# Reading a minibinder's interface with a bacterial regulator

A phenylalanine sits on a helix of the target, between a leucine-rich patch and a cluster of charged side chains. The target is a putative transcriptional regulator from Alphaproteobacteria, and the design is a 63-residue minibinder that lays two helices against this surface.

Target sequence: MTKLNALKKKLLKRPDVRTEYVSLADEFSIAEALIRARAEADMTQEQVAERMQTSQSYVAKLESGRVSPSMKALQRYAAATGARLKISLEHAASQ

Starting binder sequence: HLSGAARRELERLQREIEALRRELRAQLAAAPGGRAGERQRMKLEVMIVLFTTFERYIARVMQ

This is the structural model for those sequences.
């Protein structure tokens, strides 16, 4: 068991931390998708920022999980990295 | 509001997160450049974001 998995498990045992984790899971999922798209394009945050005509710090903020990016921001990021934006919703109670 | 024991526990978790993030950043700096290290760097970056996010959760709980 890695230190990462052990620490994550310890954190999620706290109900107060778990509540925050669930409430922000969508923001984290978006951040992960953005990082993956940039990595697959073999680009730095600075290179993405150049294509988006914005600052590196703005790109870092999008990738931080701290914000809910607008649809326009997601579309610009996808274009900058050569990725397609695809959105799907799934019912939580599906069997 | 938080008890003293609860606050000390959360502060300890914050220190554990910071230590882990320092280790992940060191691994990221040592990872191969270009396409050879692409997957490794991506995984490290995502893990840093995850534990940065956990730190923010703890900070919200403590405020």
């Amino acid at each position: 068991m890695t230190k990462l998995n052990a620490l994550k498990k310890k954190l999620l045992k706290r109900p107060d931390v778990r509540t925050e984790y669930v409430s922000l899971a969508d923001e984290f999922s978006i951040a992960e998708a953005l990082i993956r798209a940039r990595a697959e394009a073999d680009m730095t945050q600075e290179q993405v920022a150049e294509r988006m005509q914005t600052s590196q710090s703005y790109v870092a903020k999008l990738e931080s999980g701290r914000v809910s990016p607008s649809m326009k921001a997601l579309q610009r990021y996808a274009a900058a990295t050569g990725a397609r934006l695809k959105i799907s919703l799934e019912h939580a109670a599906s069997q | 509001h938080l008890s003293g024991a609860a606050r000390r526990e959360l502060e300890r978790l914050q220190r554990e997160i910071e230590a882990l993030r320092r280790e992940l950043r060191a691994q990221l700096a040592a990872a191969p450049g270009g396409r050879a290290g692409e997957r490794q760097r991506m995984k490290l970056e995502v893990m840093i974001v995850l534990f940065t996010t956990f730190e923010r959760y703890i900070a919200r709980v403590m405020q």

Every structure here, like every gain, loss or neutral effect, is a computational estimate rather than a measurement. Each candidate makes its replacements in the parent sequence, meaning the best binder so far, and is compared with it. Only an improvement changes the parent.

## 1. Phe51Asp and Val61Lys

On the binder's second helix, Phe51 rests against target Leu4, Leu7, Lys8 and Leu11, while Val61 touches target Asp16. Do Phe51Asp and Val61Lys together raise predicted affinity?

No, they reduce it, and no reliable bound arrangement emerges. Burying aspartate among leucines is probably costly, though the lysine may share the blame.

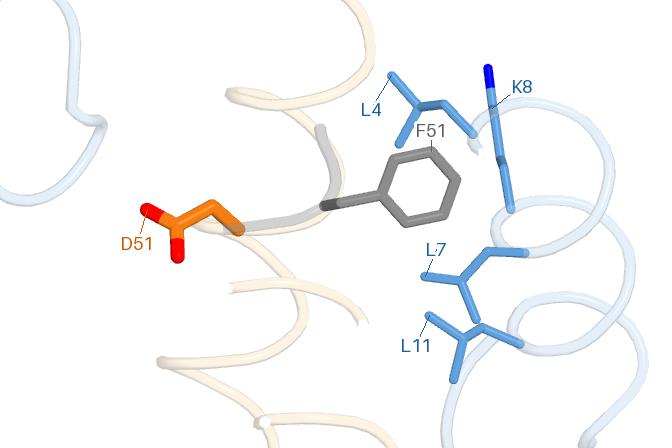
Phe51Asp beside target Leu4, Leu7, Lys8 and Leu11, with the old side chain gray, the new one orange and target residues blue. These views use one predicted model apiece and draw its polar contacts as dashes; only those that persist from model to model count as bonds in the text.

## 2. Leu13Glu

Leu13, on the binder's first helix, lies against target Lys10 and Leu11. Would you expect Leu13Glu to loosen the binder's hold?

Yes, the predicted hold loosens, and the binder's placement becomes uncertain. Glutamate could pair with the lysine, but that apparently cannot replace leucine's nonpolar contact.

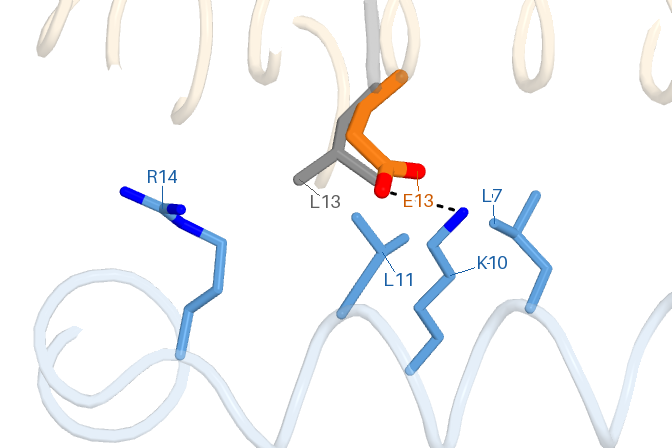
Leu13Glu with target Leu7, Lys10, Leu11 and Arg14.

## 3. Arg60Glu

Near the binder's C-terminus, Arg60 forms a salt bridge with target Glu20. Is Arg60Glu tolerated without loss of computed affinity?

No, computed affinity falls, leaving no dependable model of the complex. Reversing the charge likely turns attraction into repulsion.

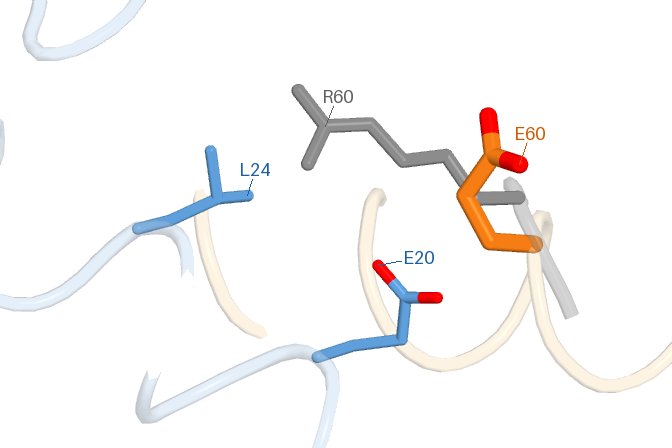
Arg60Glu near target Glu20 and Leu24.

## 4. Val49Trp

Midway along the second helix, binder Val49 nestles among target Phe28, Ile35 and Ser64. Is Val49Trp a predicted gain-of-affinity replacement?

No, it lowers predicted affinity, and the binder finds no convincing position. Tryptophan's double ring is probably too large for this space.

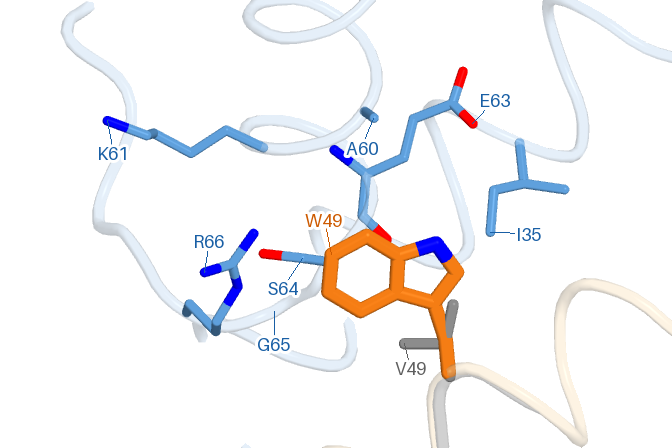
Val49Trp laid onto the parent's pose, with target residues including Ile35, Glu63, Ser64 and Arg66.

## 5. Phe51Leu

Binder Phe51 presses its ring against target Leu4, Leu7, Lys8 and Leu11. Would you expect Phe51Leu to loosen the hold?

No, the modelled hold tightens greatly, and this candidate becomes the parent sequence. Leu51 touches only target Leu4, but binder Leu20 now reaches target Lys3, and binder Met47 reaches target Met1. Leucine stays hydrophobic, unlike aspartate, and being smaller than phenylalanine may let the helices seat better.

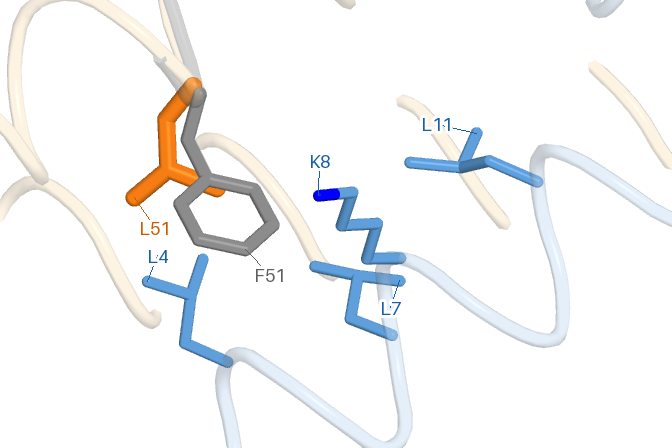
Phe51Leu with target Leu4, Leu7, Lys8 and Leu11.

## 6. Val49Ala

In the new parent, Val49 contacts target Phe28 and Ser64. Is Val49Ala tolerated without loss of predicted affinity?

No, the predicted loss is large. Ala49 touches target Ile35 instead, and the distant salt bridge from binder Arg60 to target Glu20 disappears. In this parent, valine's branches may help set the position of the whole helix.

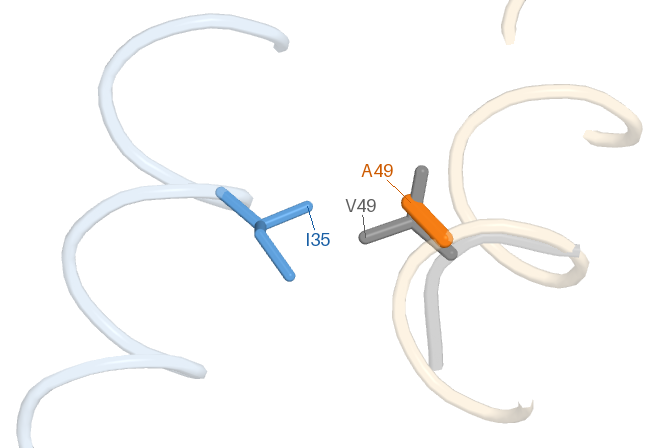
Val49Ala beside target Ile35, with the parent binder laid onto the new pose.

## 7. Glu38Arg and Val46Ile

Early in the second helix, binder Glu38 touches target Ala39. Two turns along, Val46 meets target Phe28, Glu32 and Ile35. Do Glu38Arg and Val46Ile bring a gain in computed affinity?

Yes, it improves, and both enter the parent sequence. Ile46 keeps valine's partners and adds target Arg36, while binder Arg38 only grazes target Ala39, Glu40 and Asp42. Fuller packing or a positive charge near those acids could be responsible; the pair does not separate them.

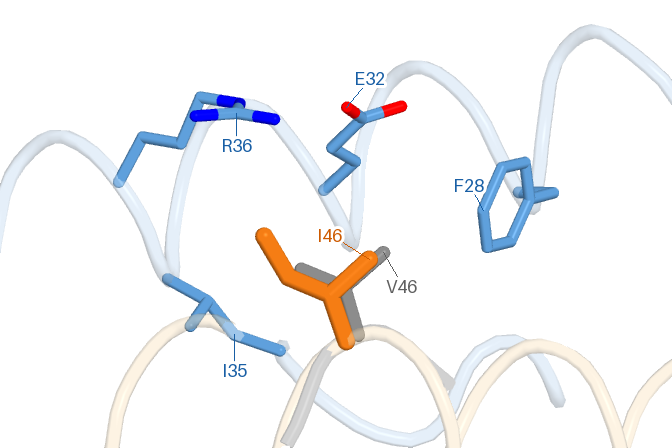
Val46Ile among target Phe28, Glu32, Ile35 and Arg36.

## 8. Glu23Phe and Arg38Tyr

Binder Glu23, on the first helix, forms a salt bridge with target Lys3, while binder Arg38 skims target Ala39, Glu40 and Asp42. Would you expect Glu23Phe with Arg38Tyr to weaken the hold?

Yes, the predicted hold weakens. Tyr38 settles against target Ala39 and Glu40, but Phe23 merely brushes target Met1. The added packing apparently fails to repay the loss of complementary charges.

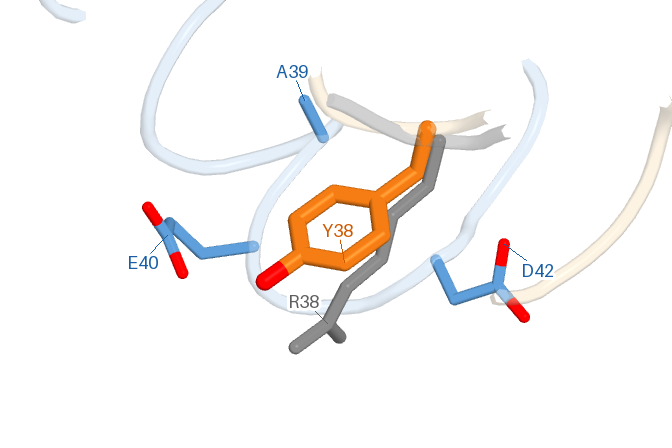
Arg38Tyr near target Ala39, Glu40 and Asp42.

## 9. Glu45Val and Val49Met

Binder Glu45 leans on target Ile35 and forms a salt bridge with target Arg38. One turn away, Val49 meets target Phe28 and Ser64. Are Glu45Val and Val49Met tolerated together?

No, modelled affinity drops sharply, and no trustworthy complex results. Valine cannot keep the salt bridge, and methionine may crowd its site; either could account for the drop.

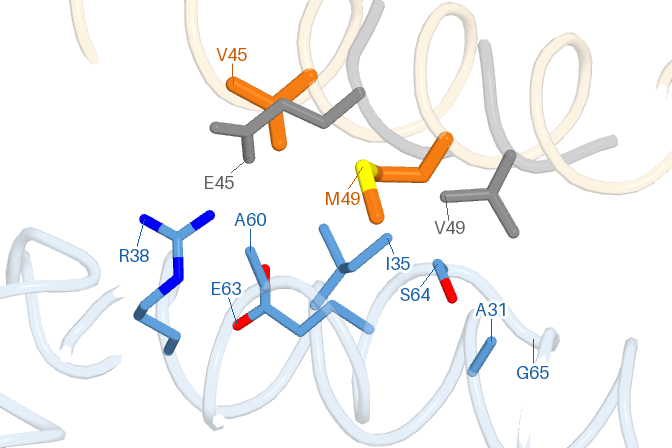
Val49Met and Glu45Val with target residues including Ile35, Arg38, Glu63 and Ser64.

## 10. Leu10Gln

On the first helix, binder Leu10 lies along target Arg14. Does Leu10Gln increase predicted affinity?

No, it reduces it. Gln10 makes no lasting contact, and neighbouring binder Glu9 loses its salt bridge to target Arg14. Arginine has a nonpolar stem, which leucine probably supports better than polar glutamine does.

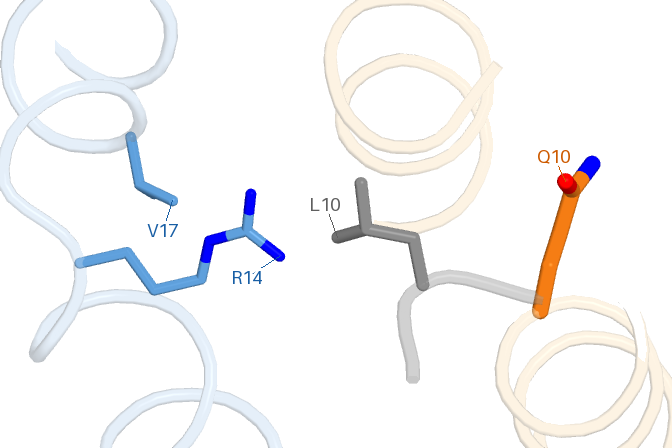
Leu10Gln with target Arg14 and Val17.

## 11. Ile46Met and Glu55Gln

Binder Ile46 fits against target Phe28, Glu32, Ile35 and Arg36, and binder Glu55 pairs with target Arg66. Would you expect Ile46Met with Glu55Gln to loosen the hold?

Yes, the computed hold loosens. Met46 loses touch with target Phe28, and uncharged Gln55 finds no stable partner. The cost may lie in packing, the missing salt bridge or both.

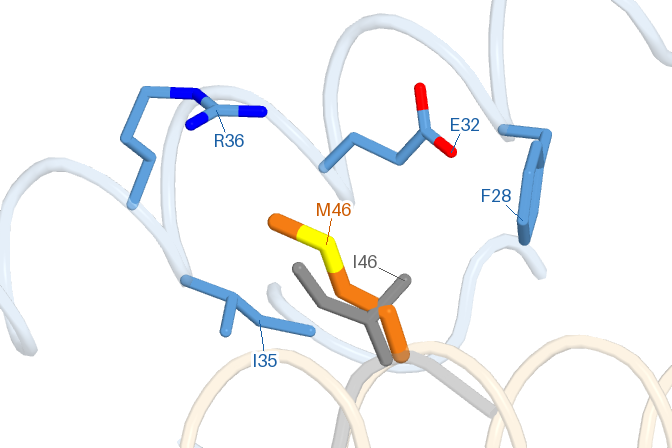
Ile46Met among target Phe28, Glu32, Ile35 and Arg36.

## 12. Tyr57Ala

Late in the second helix, binder Tyr57 spreads across target Val17, Glu20, Tyr21 and Leu24. Is Tyr57Ala tolerated without loss of predicted affinity?

Yes, predicted affinity even improves, so Ala57 joins the parent sequence. It still touches target Glu20 and Tyr21, and binder Leu50 and Thr53 now reach that tyrosine too. Removing the binder's ring may let its helix close around the target's.

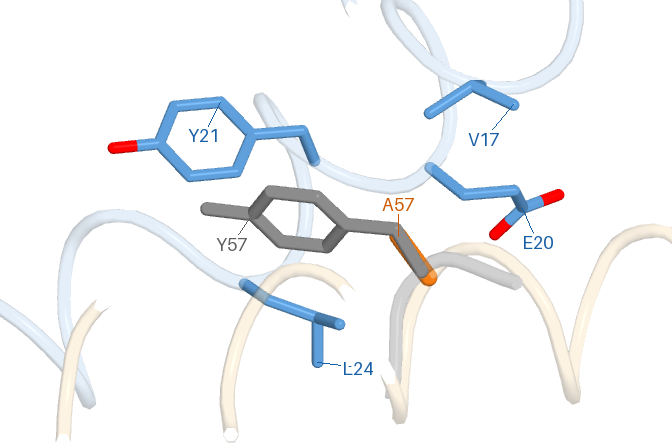
Tyr57Ala facing target Val17, Glu20, Tyr21 and Leu24.

## 13. Glu16Tyr

Binder Glu16, on the first helix, touches target Leu7 and forms a salt bridge with target Lys10. Is Glu16Tyr a predicted gain-of-affinity replacement?

No, predicted affinity is about the same, and the parent keeps glutamate. Tyr16 retains the contact with target Leu7 without the bridge, suggesting that this charge pair adds little or that the ring compensates.

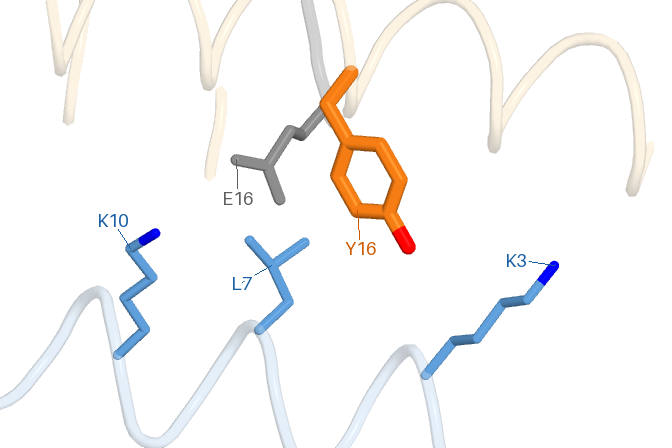
Glu16Tyr with target Lys3, Leu7 and Lys10.

## 14. Val49Ala and Ile58Val

Binder Val49 still meets target Phe28 and Ser64, while Ile58, farther along its helix, touches target Leu11. Would you expect Val49Ala with Ile58Val to loosen the hold?

No, the modelled hold is essentially unchanged, and neither is carried forward. Ala49 stays on target Phe28, and Val58 shifts to target Val17. Val49Ala alone is very costly in candidate 6, where the Phe28 contact is lost. Keeping it may matter, but either the newer parent or Val58 could be what makes alanine acceptable.

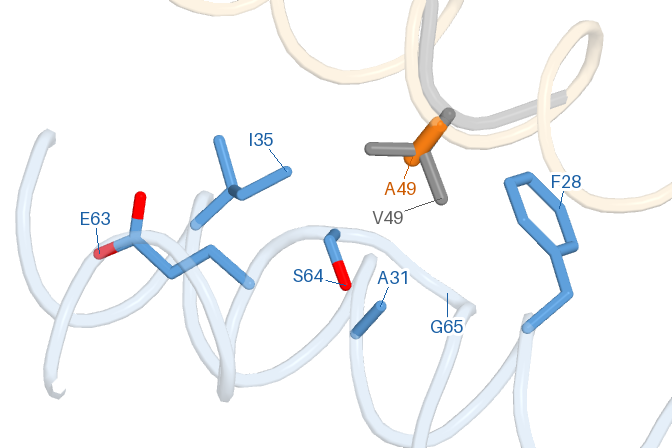
Val49Ala with target residues including Phe28, Ala31, Ile35 and Ser64.

## 15. Leu10Arg and Ala57Leu

Binder Leu10 rests on target Arg14, and binder Ala57 on target Glu20 and Tyr21. Are Leu10Arg and Ala57Leu tolerated together?

No, computed affinity falls. Arg10 has no persistent contact, and binder Glu9 loses its bridge to target Arg14. Leu57 adds target Val17 and Leu24, restoring tyrosine's footprint. Repulsion between arginines and renewed bulk at position 57 are both plausible causes.

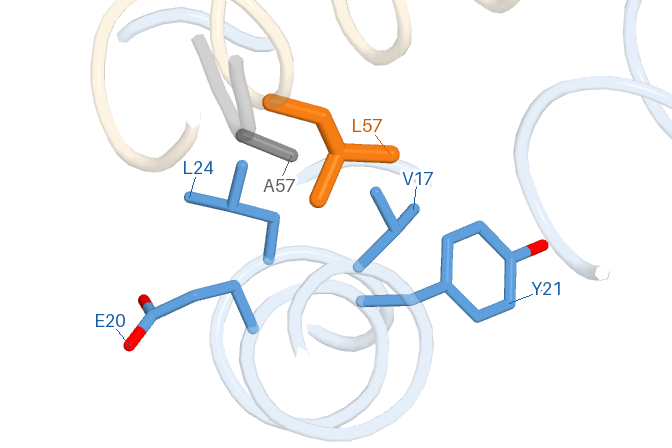
Ala57Leu facing target Val17, Glu20, Tyr21 and Leu24.

## 16. Glu45Asp and Arg56Met

Binder Glu45 touches target Ile35 and pairs with target Arg38. Binder Arg56 lies against target Leu24 and Arg66, with a salt bridge to target Glu27 and a hydrogen bond to the backbone of target Gly65. Do Glu45Asp and Arg56Met raise predicted affinity?

No, it stays about level, so the parent stands. Asp45 preserves glutamate's interactions, while Met56 keeps only the packing. Arginine's polar links may add little, perhaps because water competes for them.

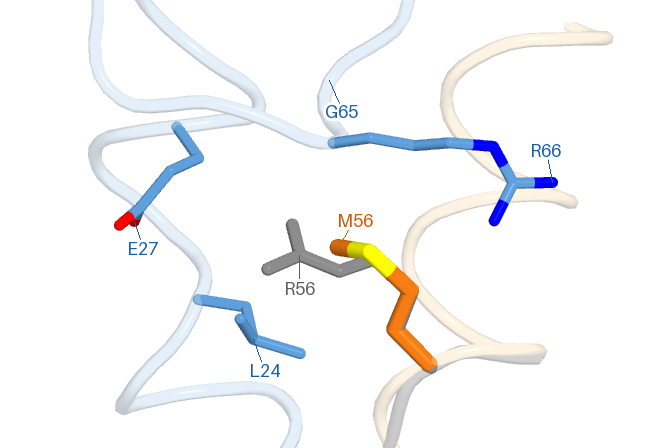
Arg56Met with target Leu24, Glu27, Gly65 and Arg66.

## 17. Arg35Lys

Near the start of the second helix, binder Arg35 just reaches target Asp42. Would you expect Arg35Lys to loosen the hold?

No, the predicted hold is much the same, and arginine stays. Lys35 offers the same charge and the same glancing contact, which likely explains the indifference.

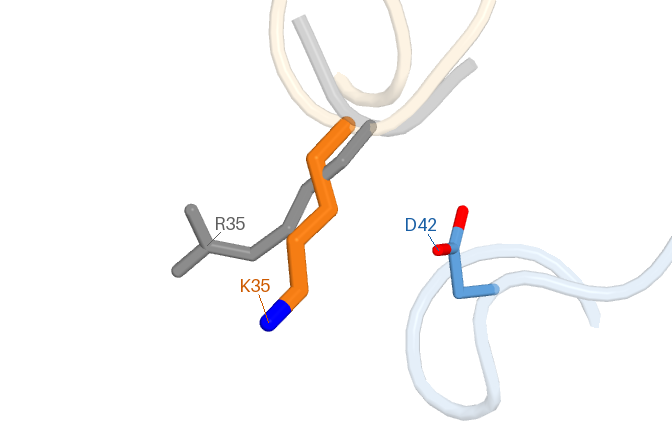
Arg35Lys near target Asp42.

## 18. Ala57Val

Binder Ala57 sets its methyl group against target Glu20 and Tyr21. Is Ala57Val tolerated without loss of modelled affinity?

Yes, with modelled affinity about unchanged, so the parent retains alanine. Val57 adds target Val17, while binder Glu9 and Leu10 lose interactions with target Arg14. There seems to be room for modest bulk, but no net reward.

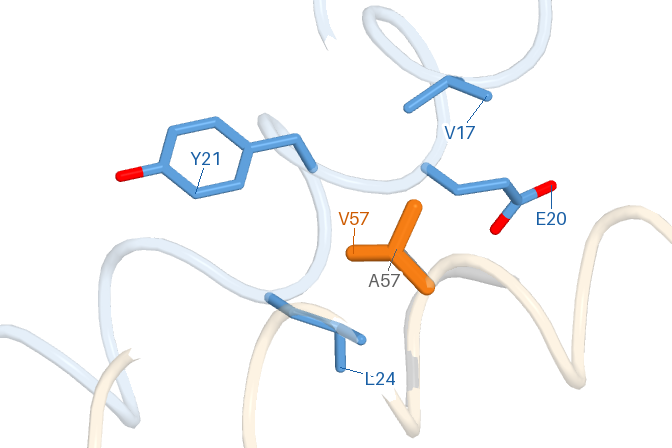
Ala57Val facing target Val17, Glu20, Tyr21 and Leu24.

## What this target wants from a binder

The best design is candidate 12, which carries Glu38Arg, Val46Ile, Phe51Leu and Tyr57Ala and is predicted to bind far better than the start.

Its sequence: HLSGAARRELERLQREIEALRRELRAQLAAAPGGRAGRRQRMKLEIMIVLLTTFERAIARVMQ

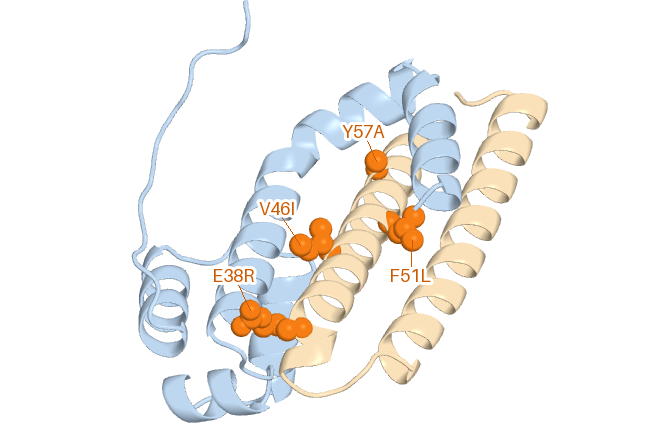
The whole final complex, with the target pale blue, the binder pale orange and the side chains that differ from the start as orange spheres.

The predictions favor a hydrophobic face built from side chains of fitting size. The clearest preferences are leucine at binder position 51, against target Leu4, and a small residue, alanine or valine, at 57, against target Tyr21. Around target Phe28 they favor valine at binder position 49, where alanine's effect depends on context, and isoleucine at 46, whose gain appears only alongside binder Arg38. Binder Leu10 and Leu13 are worth keeping on the first helix. Binder Leu50 and Phe54 also line the modelled interface, though no candidate tests them.

Among charges, the predictions most directly support binder Arg60 opposite target Glu20. Paired replacements suggest, less firmly, keeping acids at binder positions 23, 45 and 55, facing target Lys3, Arg38 and Arg66 respectively. Binder positions 16, 35 and 56 accept the alternatives tried.

The predictions disfavor polar or charged replacements for the leucines at binder positions 10 and 13, an acid at 60 and probably at 51, and large rings at 49, 51 and 57, where a smaller side chain appears to let the rest of the binder fit better.